Biochemist: The target is a bacterial GST N-terminal domain-containing protein, possibly just one domain of it: MECLGPAEEPAKDHLALYYFDGCPFCVRVMRAIDTLRLNVELRNIYENREYLNELREVRGRTTVPVLRITSADGEDRWMPESADIVRYLQATYGQAAA

The starting design is an antibody Fv: VH: QVQLQESGPGLVKPSETLSLTCTVSGFSRSRPVDHWVRQAPGKGLEWLGVIDSDGFTIYNTPFTSRLTISVDTSKNQFSLKLSSVTAADTAVYYCARMDGDAIAHWGQGTLVTVSS VL: EIVLTQSPDFQSVTPKEKVTITCRASQSVSISLHWYQQKPDQSPKLLIKHVSESVSGIPSRFSGSGSGTDFTLTINSLEAEDAATYYCQQSKGGISTFGQGTKLEIK

Structure prediction before any mutation:
């Protein structure tokens, strides 16, 4: 009889991307996520108004994309700007060489 | 409010490049995301592509080899070049600006005829 | 490619009647579906965004409903000025498409 326990993941940052469909800035980030094969929670601000409200409360505006980075310590970082997000993801999760 | 105006030659010869400019005026609260859409006479709307203020583009699949969209933010302009045109490219060409997820502001359109 | 198929292609309608136009997507577009009106020799005009969200300056007789793959534009109490071609448009992902259009004519 095999015991199949849950897969143990190291304590790592949780990533959530606030976005909406059809936003080219957001598409740029999503392409990077796909290329890096990252597990990022997608939070569509038009499908769930609570995501829109979170952006407004935290950032004072509802512009997207925004990457929310939650550390194992529970520390939150809210990163705007598609170029900065892509750079961060590539630097943090990318392979420097094949 | 935001106003868009297409400009460029109305007649283009087959095999040449169709070139249009959209000039945008009026206030915009967010970084612009701008579209090109065309409509052949008597036909429906065809989405061509989109560009953001950083120059990132997405093109409709049939046009990826012939279409170039570019932006000049210093002039509040964005442009379309469609190479190797045929009679099938005869259409009214619209420039437009996105508001949220929807294409909210449209130019009046300019007819481009591809003919010898 | 996400294909949007509208029904009917055209319809002759009587003023004050209720009119429905349907749009079916080949795959789910979630709530990223919008409706446009185009009168003869005019640019398209945004009517409804995100399936059912109203647009400033659009008469309240226009409403939208649906989800996923099946969507409806409703005109309650049609007016003569509503004679036009209507398009649905999806904005899911990066590449957008339009339906083929539905032309409404007044009897």
């Amino acid at each position: 009889m095999e015991c199949l326990g849950p897969a143990e993941e190291p304590a790592k940052d949780h990533l959530a991307l606030y976005y909406f469909d059809g936003c080219p800035f957001c598409v740029r980030v999503m392409r990077a996520i796909d290329t890096l094969r990252l597990n990022v929670e997608l939070r569509n601000i038009y499908e769930n108004r609570e995501y829109l409200n979170e952006l407004r409360e935290v950032r004072g505006r509802t512009t997207v994309p925004v990457l929310r980075i939650t550390s194992a310590d529970g520390e939150d970082r809210w990163m705007p700007e598609s170029a900065d997000i892509v750079r961060y993801l590539q630097a943090t999760y990318g392979q420097a060489a094949a | 409010q935001v106003q868009l105006q297409e400009s460029g030659p109305g007649l283009v010869k087959p095999s040449e490049t169709l070139s249009l400019t959209c000039t945008v005026s009026g206030f915009s609260r967010s970084r612009p995301v701008d579209h090109w859409v065309r409509q052949a006479p008597g036909k429906g709307l065809e989405w061509l592509g989109v560009i953001d203020s950083d120059g990132f583009t997405i093109y409709n699949t049939p046009f990826t080899s012939r279409l170039t969209i570019s932006v000049d933010t210093s002039k509040n302009q964005f442009s379309l070049k469609l190479s190797s045109v045929t009679a099938a490219d005869t259409a009214v060409y619209y420039c437009a600006r996105m508001d949220g997820d929807a294409i909210a502001h449209w130019g009046q359109g300019t007819l481009v005829t591809v003919s010898s | 490619e996400i294909v949007l198929t509208q029904s009917p292609d055209f319809q002759s309608v009587t003023p004050k009647e209720k009119v429905t136009i349907t749009c079916r997507a080949s795959q789910s577009v979630s709530i990223s579906l919008h409706w446009y009106q185009q009168k003869p020799d005019q640019s398209p005009k945004l009517l409804i965004k995100h399936v059912s969200e109203s647009v400033s300056g659009i008469p309240s007789r226009f409403s939208g409903s649906g989800s996923g793959t099946d969507f409806t534009l409703t005109i309650n109490s049609l007016e003569a000025e509503d004679a036009a071609t209507y398009y649905c448009q999806q904005s899911k992902g990066g590449i957008s498409t339009f339906g083929q259009g539905t032309k409404l004519e007044i009897k």

How does it sit?

Structural biologist: The heavy chain covers a helical patch, with H:Val33, H:Val50, H:Asp52, H:Phe56 and H:Ile58 gathered around the target's Pro24 and its neighbors. H:Arg31 forms a salt bridge with Glu81, and H:Asp54 with Arg28. CDR-H3 and the light chain meet loops bearing Phe20, Asp21, Gly22, Tyr46 and Glu47.

H: and L: mark the antibody chains, unprefixed residues are the target's, and numbering is sequential along each chain. All structures and binding changes here come from computed predictions of each variant's interface, not from measurements.

Biochemist: What happens with H:G100Y and L:K92H together?

Structural biologist: Predicted binding is essentially unchanged, so the starting design remains the current lead. L:His92 replaces the lysine's salt bridge to Asp21 with a hydrogen bond, while H:Tyr100 only grazes Phe20. Elsewhere, a hydrogen bond to Tyr46 appears and another to Gly22 disappears.

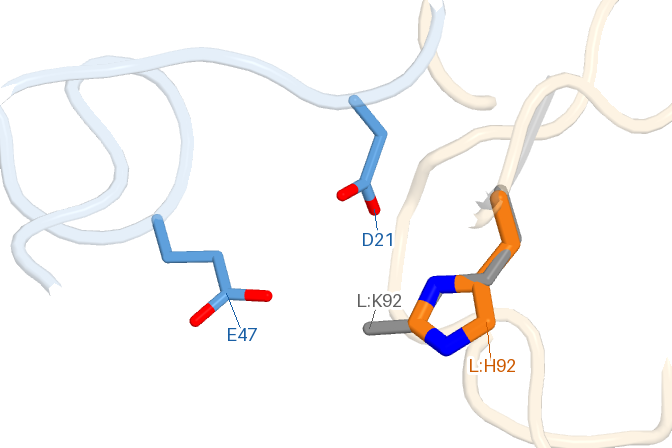
L:K92H beside Asp21 and Glu47, with the old side chain gray, the new one orange and target residues blue. The close-ups each come from a single predicted structure, whose polar contacts are dashed; the description keeps to bonds found in a majority of the models.

Biochemist: And H:M98N, in CDR-H3?

Structural biologist: It ranks worse and is dropped. Methionine rests against Phe20, whereas the shorter, polar asparagine merely brushes Gly22. Losing nonpolar contact with the aromatic ring is a plausible cause.

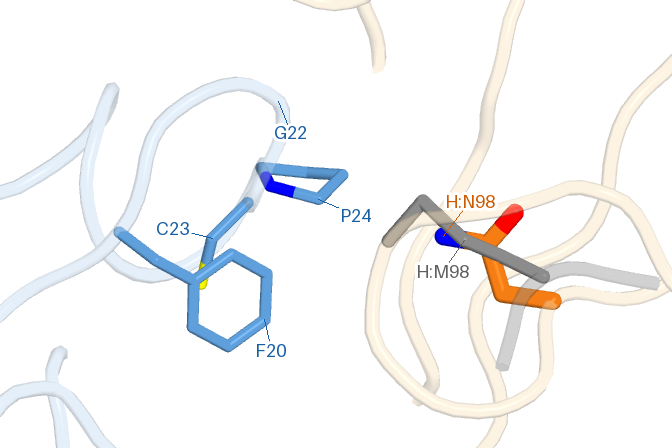
H:M98N with Phe20, Gly22, Cys23 and Pro24.

Biochemist: What about L:I31V, in CDR-L1?

Structural biologist: The modelled interface improves, making this the current lead. Valine keeps the contacts with Tyr46 and Glu47. Tyr46 also gains a hydrogen bond from H:Asp101 and contact with L:Glu53, though L:Gly93 loses its backbone bond to Gly22. Removing a methyl group may let these neighbors settle around the tyrosine.

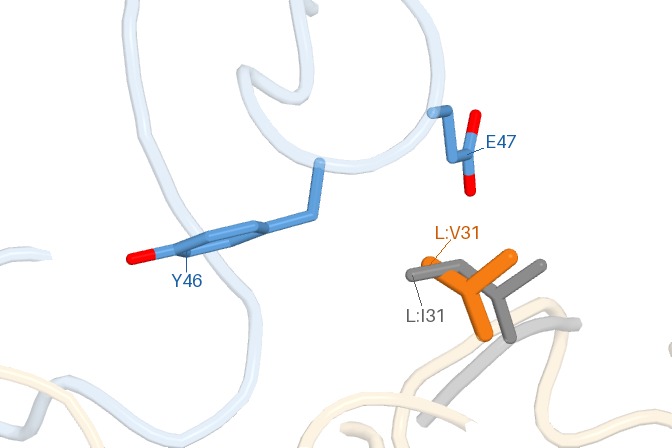
L:I31V beside Tyr46 and Glu47.

Biochemist: The next step combines H:D101W and L:E53Q. How does it fare?

Structural biologist: Predicted binding is reduced, and neither is kept. Tryptophan reaches additional residues, Cys23 and Val64, but gives up the aspartate's hydrogen bond to Tyr46. L:Gln53 hardly meets that tyrosine, and other residues lose contact with Phe20, Val27 and Glu47. The big ring may disturb the surrounding fit, although either mutation could be responsible.

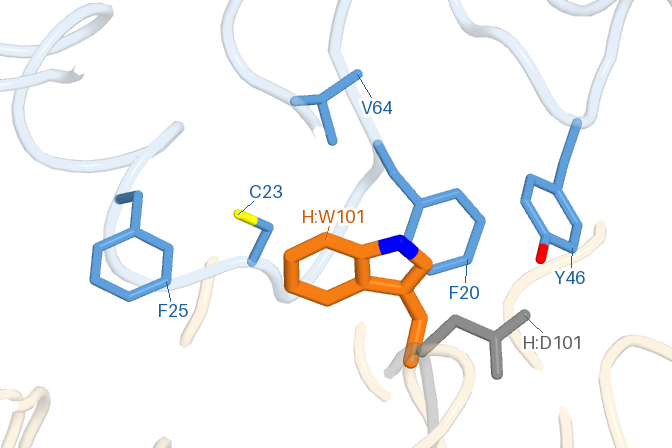
H:D101W among Phe20, Cys23, Phe25, Tyr46 and Val64.

Biochemist: What do H:D52A and L:G93N do?

Structural biologist: The pair is computed to be favorable, and both enter the current lead. In CDR-H2, alanine retains contact with Pro24 and Phe25, perhaps sparing the cost of burying a charge against nonpolar rings. L:Asn93, like the glycine, only skims Asp21 and Val27. H:Asp101 shifts its hydrogen bond from Tyr46 to the Gly22 backbone, L:Glu53 leaves Tyr46, and L:Gly94 gains a backbone bond to Asp21. Neither mutation can take sole credit.

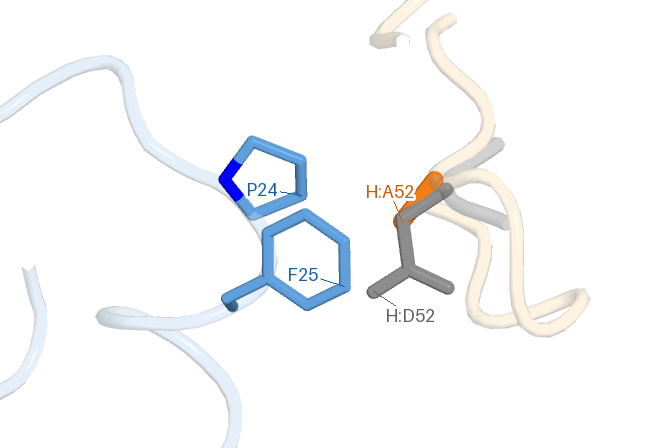
H:D52A beside Pro24 and Phe25.

Biochemist: How about L:S30G?

Structural biologist: It ranks about the same, so serine stays. Glycine gives up the hydrogen bond and close contact with Glu47, while H:Asp101 regains contact with Tyr46. Either these offset each other, or that CDR-L1 hydrogen bond contributes little.

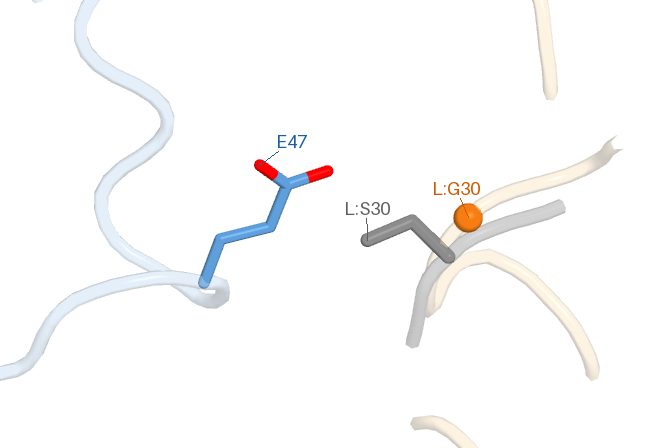
L:S30G next to Glu47.

Biochemist: And H:V33L, in CDR-H1?

Structural biologist: The modelled interface deteriorates, so valine is retained. Leucine still lies against Pro24 and Phe25, but H:Ala52 loses contact with Pro24, and H:Met98 with Phe20. The longer side chain may hold its neighbors away from the target.

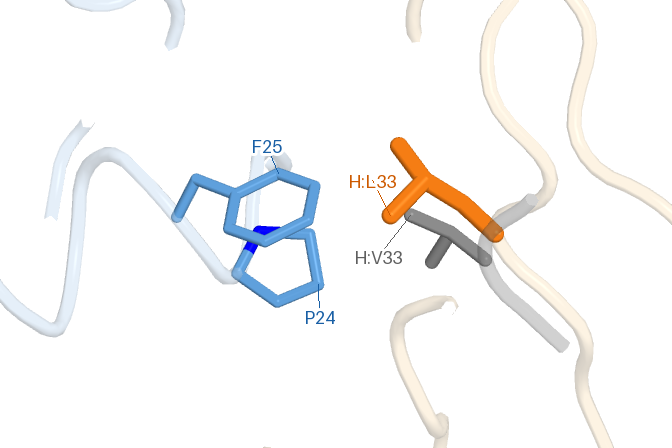
H:V33L with Pro24 and Phe25.

Biochemist: What follows from L:V29T?

Structural biologist: Predicted binding is about unchanged, and the current lead stands. Both valine and its polar counterpart sit at the fringe of Asp21. H:Met98 gains contact with Gly22, while L:Lys92 loses its salt bridge to Asp21, again suggesting that this bridge is dispensable.

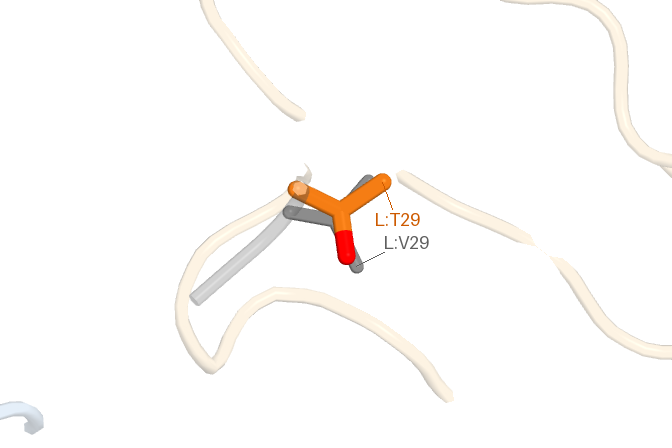
L:V29T, with no target residue close enough to be drawn.

Biochemist: What about L:G94W, in CDR-L3?

Structural biologist: It ranks far worse and is discarded. Tryptophan reaches Val27 and Arg31, but the glycine's backbone hydrogen bond to Asp21 goes, as do the bond from H:Asp101 to Gly22 and contacts from H:Ile58 to Pro24 and L:Ser32 to Asp21. The loop probably needs glycine's small size or backbone freedom to approach closely.

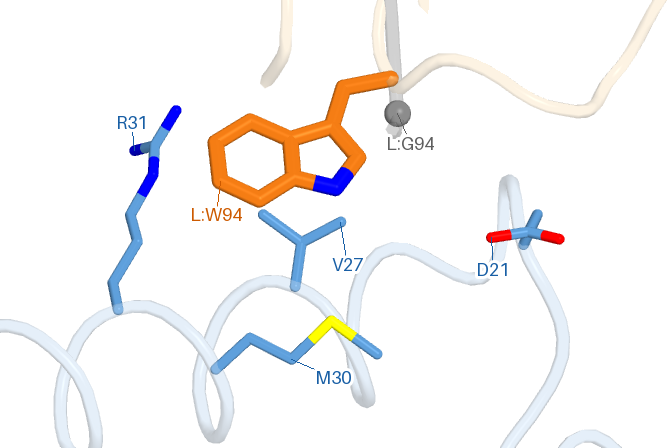
L:G94W among Asp21, Val27, Met30 and Arg31.

Biochemist: And H:A52M together with H:M98K?

Structural biologist: Predicted binding is greatly reduced, so neither carries forward. H:Met52 meets the same Pro24 and Phe25 as alanine, with more bulk. H:Lys98 trades contact with Phe20 for a hydrogen bond to the Gly22 backbone, and L:Gly94 loses its bond to Asp21. Crowding and a partly buried charge are both plausible costs, which this step cannot separate.

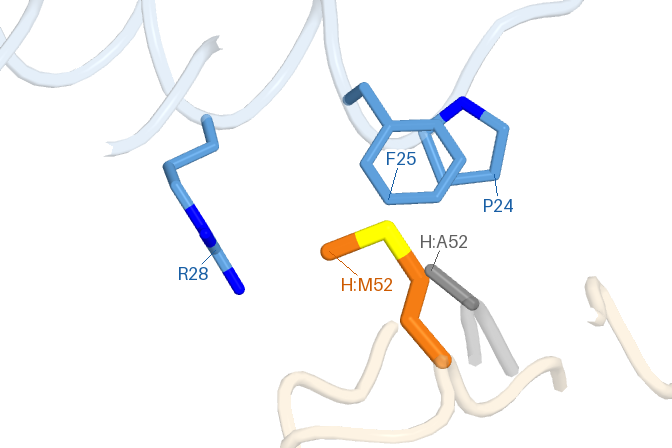
H:A52M beside Pro24, Phe25 and Arg28.

Biochemist: How do H:F56W and H:D101F fare?

Structural biologist: They are computed to be unfavorable and are set aside. H:Trp56 keeps Pro24, Arg28 and Arg31 but loses Val27. H:Phe101 adds contact with Ile45, Tyr46 and Val64 while forfeiting the hydrogen bond to Gly22, and the L:Lys92 salt bridge breaks. As with H:D101W, extra aromatic surface may be a poor exchange for a polar bond, but neither replacement appears alone.

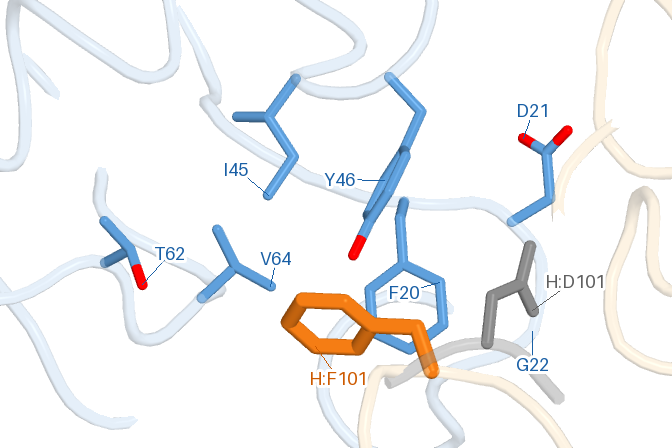
H:D101F with nearby residues including Phe20, Gly22, Ile45, Tyr46 and Val64.

Biochemist: What does H:G100V do?

Structural biologist: Predicted binding is improved, and this becomes the current lead. Valine itself only brushes Phe20, so the effect looks indirect. H:Asp101 returns its hydrogen bond from Gly22 to Tyr46, and L:Glu53 rejoins that ring, although L:Ser91 loses its backbone bond to Gly22 and L:Ser30 sits less closely against Glu47. A branched residue may restrict CDR-H3 to a useful shape, a benefit not evident with tyrosine in the earlier pair.

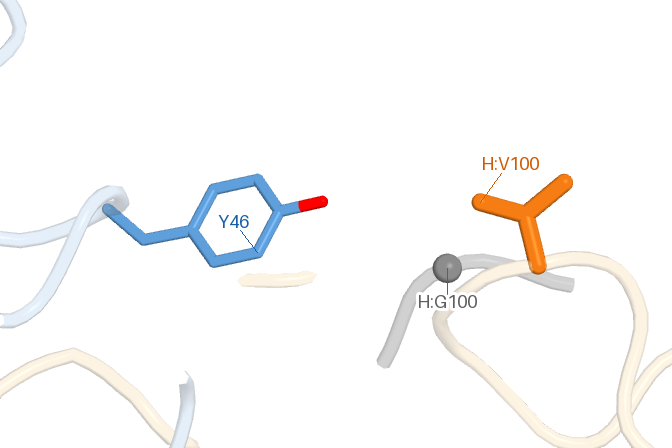
H:G100V near Tyr46.

Biochemist: And H:A52F with L:E53S?

Structural biologist: The modelled interface deteriorates sharply, so both are dropped. H:Phe52 extends beyond Pro24 and Phe25 to Arg28, the antibody shifts on the target, and H:Phe56 loses Pro24, Val27 and Arg31. L:Ser53 no longer holds Tyr46. The new ring may displace H:Phe56, though the light-chain loss could also matter.

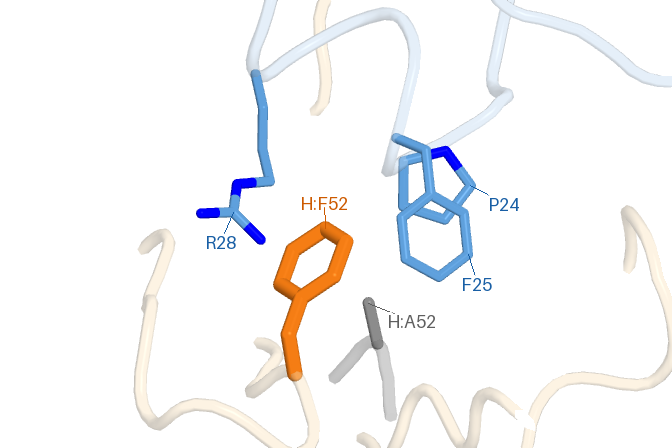
H:A52F with Pro24, Phe25 and Arg28.

Biochemist: What about H:A52W alone?

Structural biologist: It ranks far worse, and alanine stays. Where alanine fits against Pro24 and Phe25, the tryptophan variant cannot be placed reliably, so there are no new contacts to interpret. Limited room would fit this result and those involving methionine and phenylalanine.

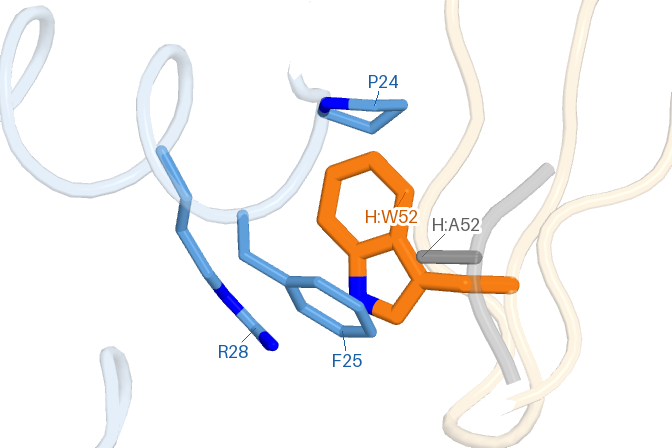
H:A52W with Pro24, Phe25 and Arg28.

Biochemist: How does L:N93D compare?

Structural biologist: Predicted binding is effectively unchanged, so asparagine remains. Aspartate turns a glancing contact into a negative charge near Asp21, while L:Ser91 regains its backbone bond to Gly22. That bond may offset any repulsion.

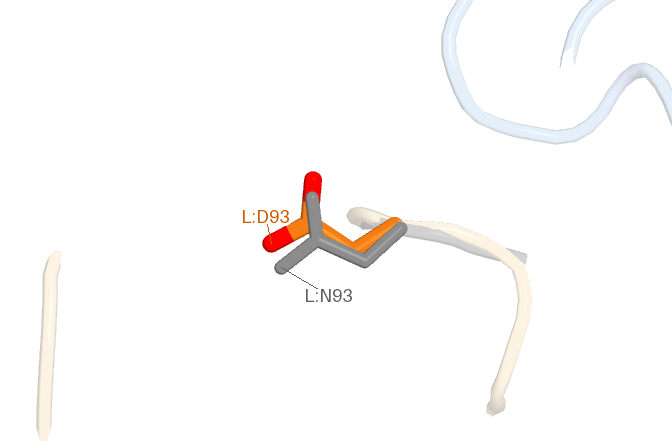
L:N93D, with no target residue near enough to be drawn.

Biochemist: Which design is best overall?

Structural biologist: The one carrying H:D52A, H:G100V, L:I31V and L:G93N. It ranks far better than the start, and its interface is predicted with confidence: VH: QVQLQESGPGLVKPSETLSLTCTVSGFSRSRPVDHWVRQAPGKGLEWLGVIASDGFTIYNTPFTSRLTISVDTSKNQFSLKLSSVTAADTAVYYCARMDVDAIAHWGQGTLVTVSS VL: EIVLTQSPDFQSVTPKEKVTITCRASQSVSVSLHWYQQKPDQSPKLLIKHVSESVSGIPSRFSGSGSGTDFTLTINSLEAEDAATYYCQQSKNGISTFGQGTKLEIK

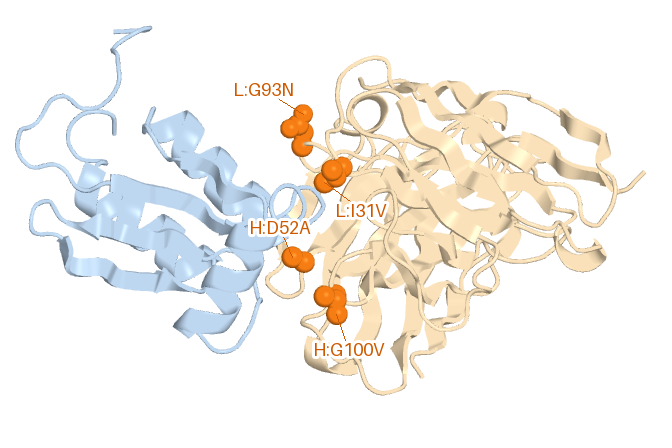
The final complex, with the target pale blue, the binder pale orange and side chains that differ from the start as orange spheres.

Biochemist: So what does this target want from a binder?

Structural biologist: The predictions favor a closely fitted nonpolar surface over Pro24, Phe25 and Val27: small H:Ala52, compact H:Val33 and H:Val50, and the larger H:Phe56 and H:Ile58. Around it, H:Arg31 and H:Asp54 supply charges complementary to Glu81 and Arg28.

At the target's loops, they favor surrounding Tyr46 with a hydrogen-bonding H:Asp101 plus L:Val31, L:His50 and L:Glu53, apparently helped by H:Val100. They also favor keeping H:Met98 nonpolar and L:Gly94 small, while L:Ser30, L:Lys92 and L:Asn93 tolerate the replacements tried.

The main thing to avoid is added bulk at H:Ala52, H:Val33 and L:Gly94, and possibly aromatic rings in place of H:Asp101. In these models, larger side chains often reach new target residues while costing their neighbors existing contacts.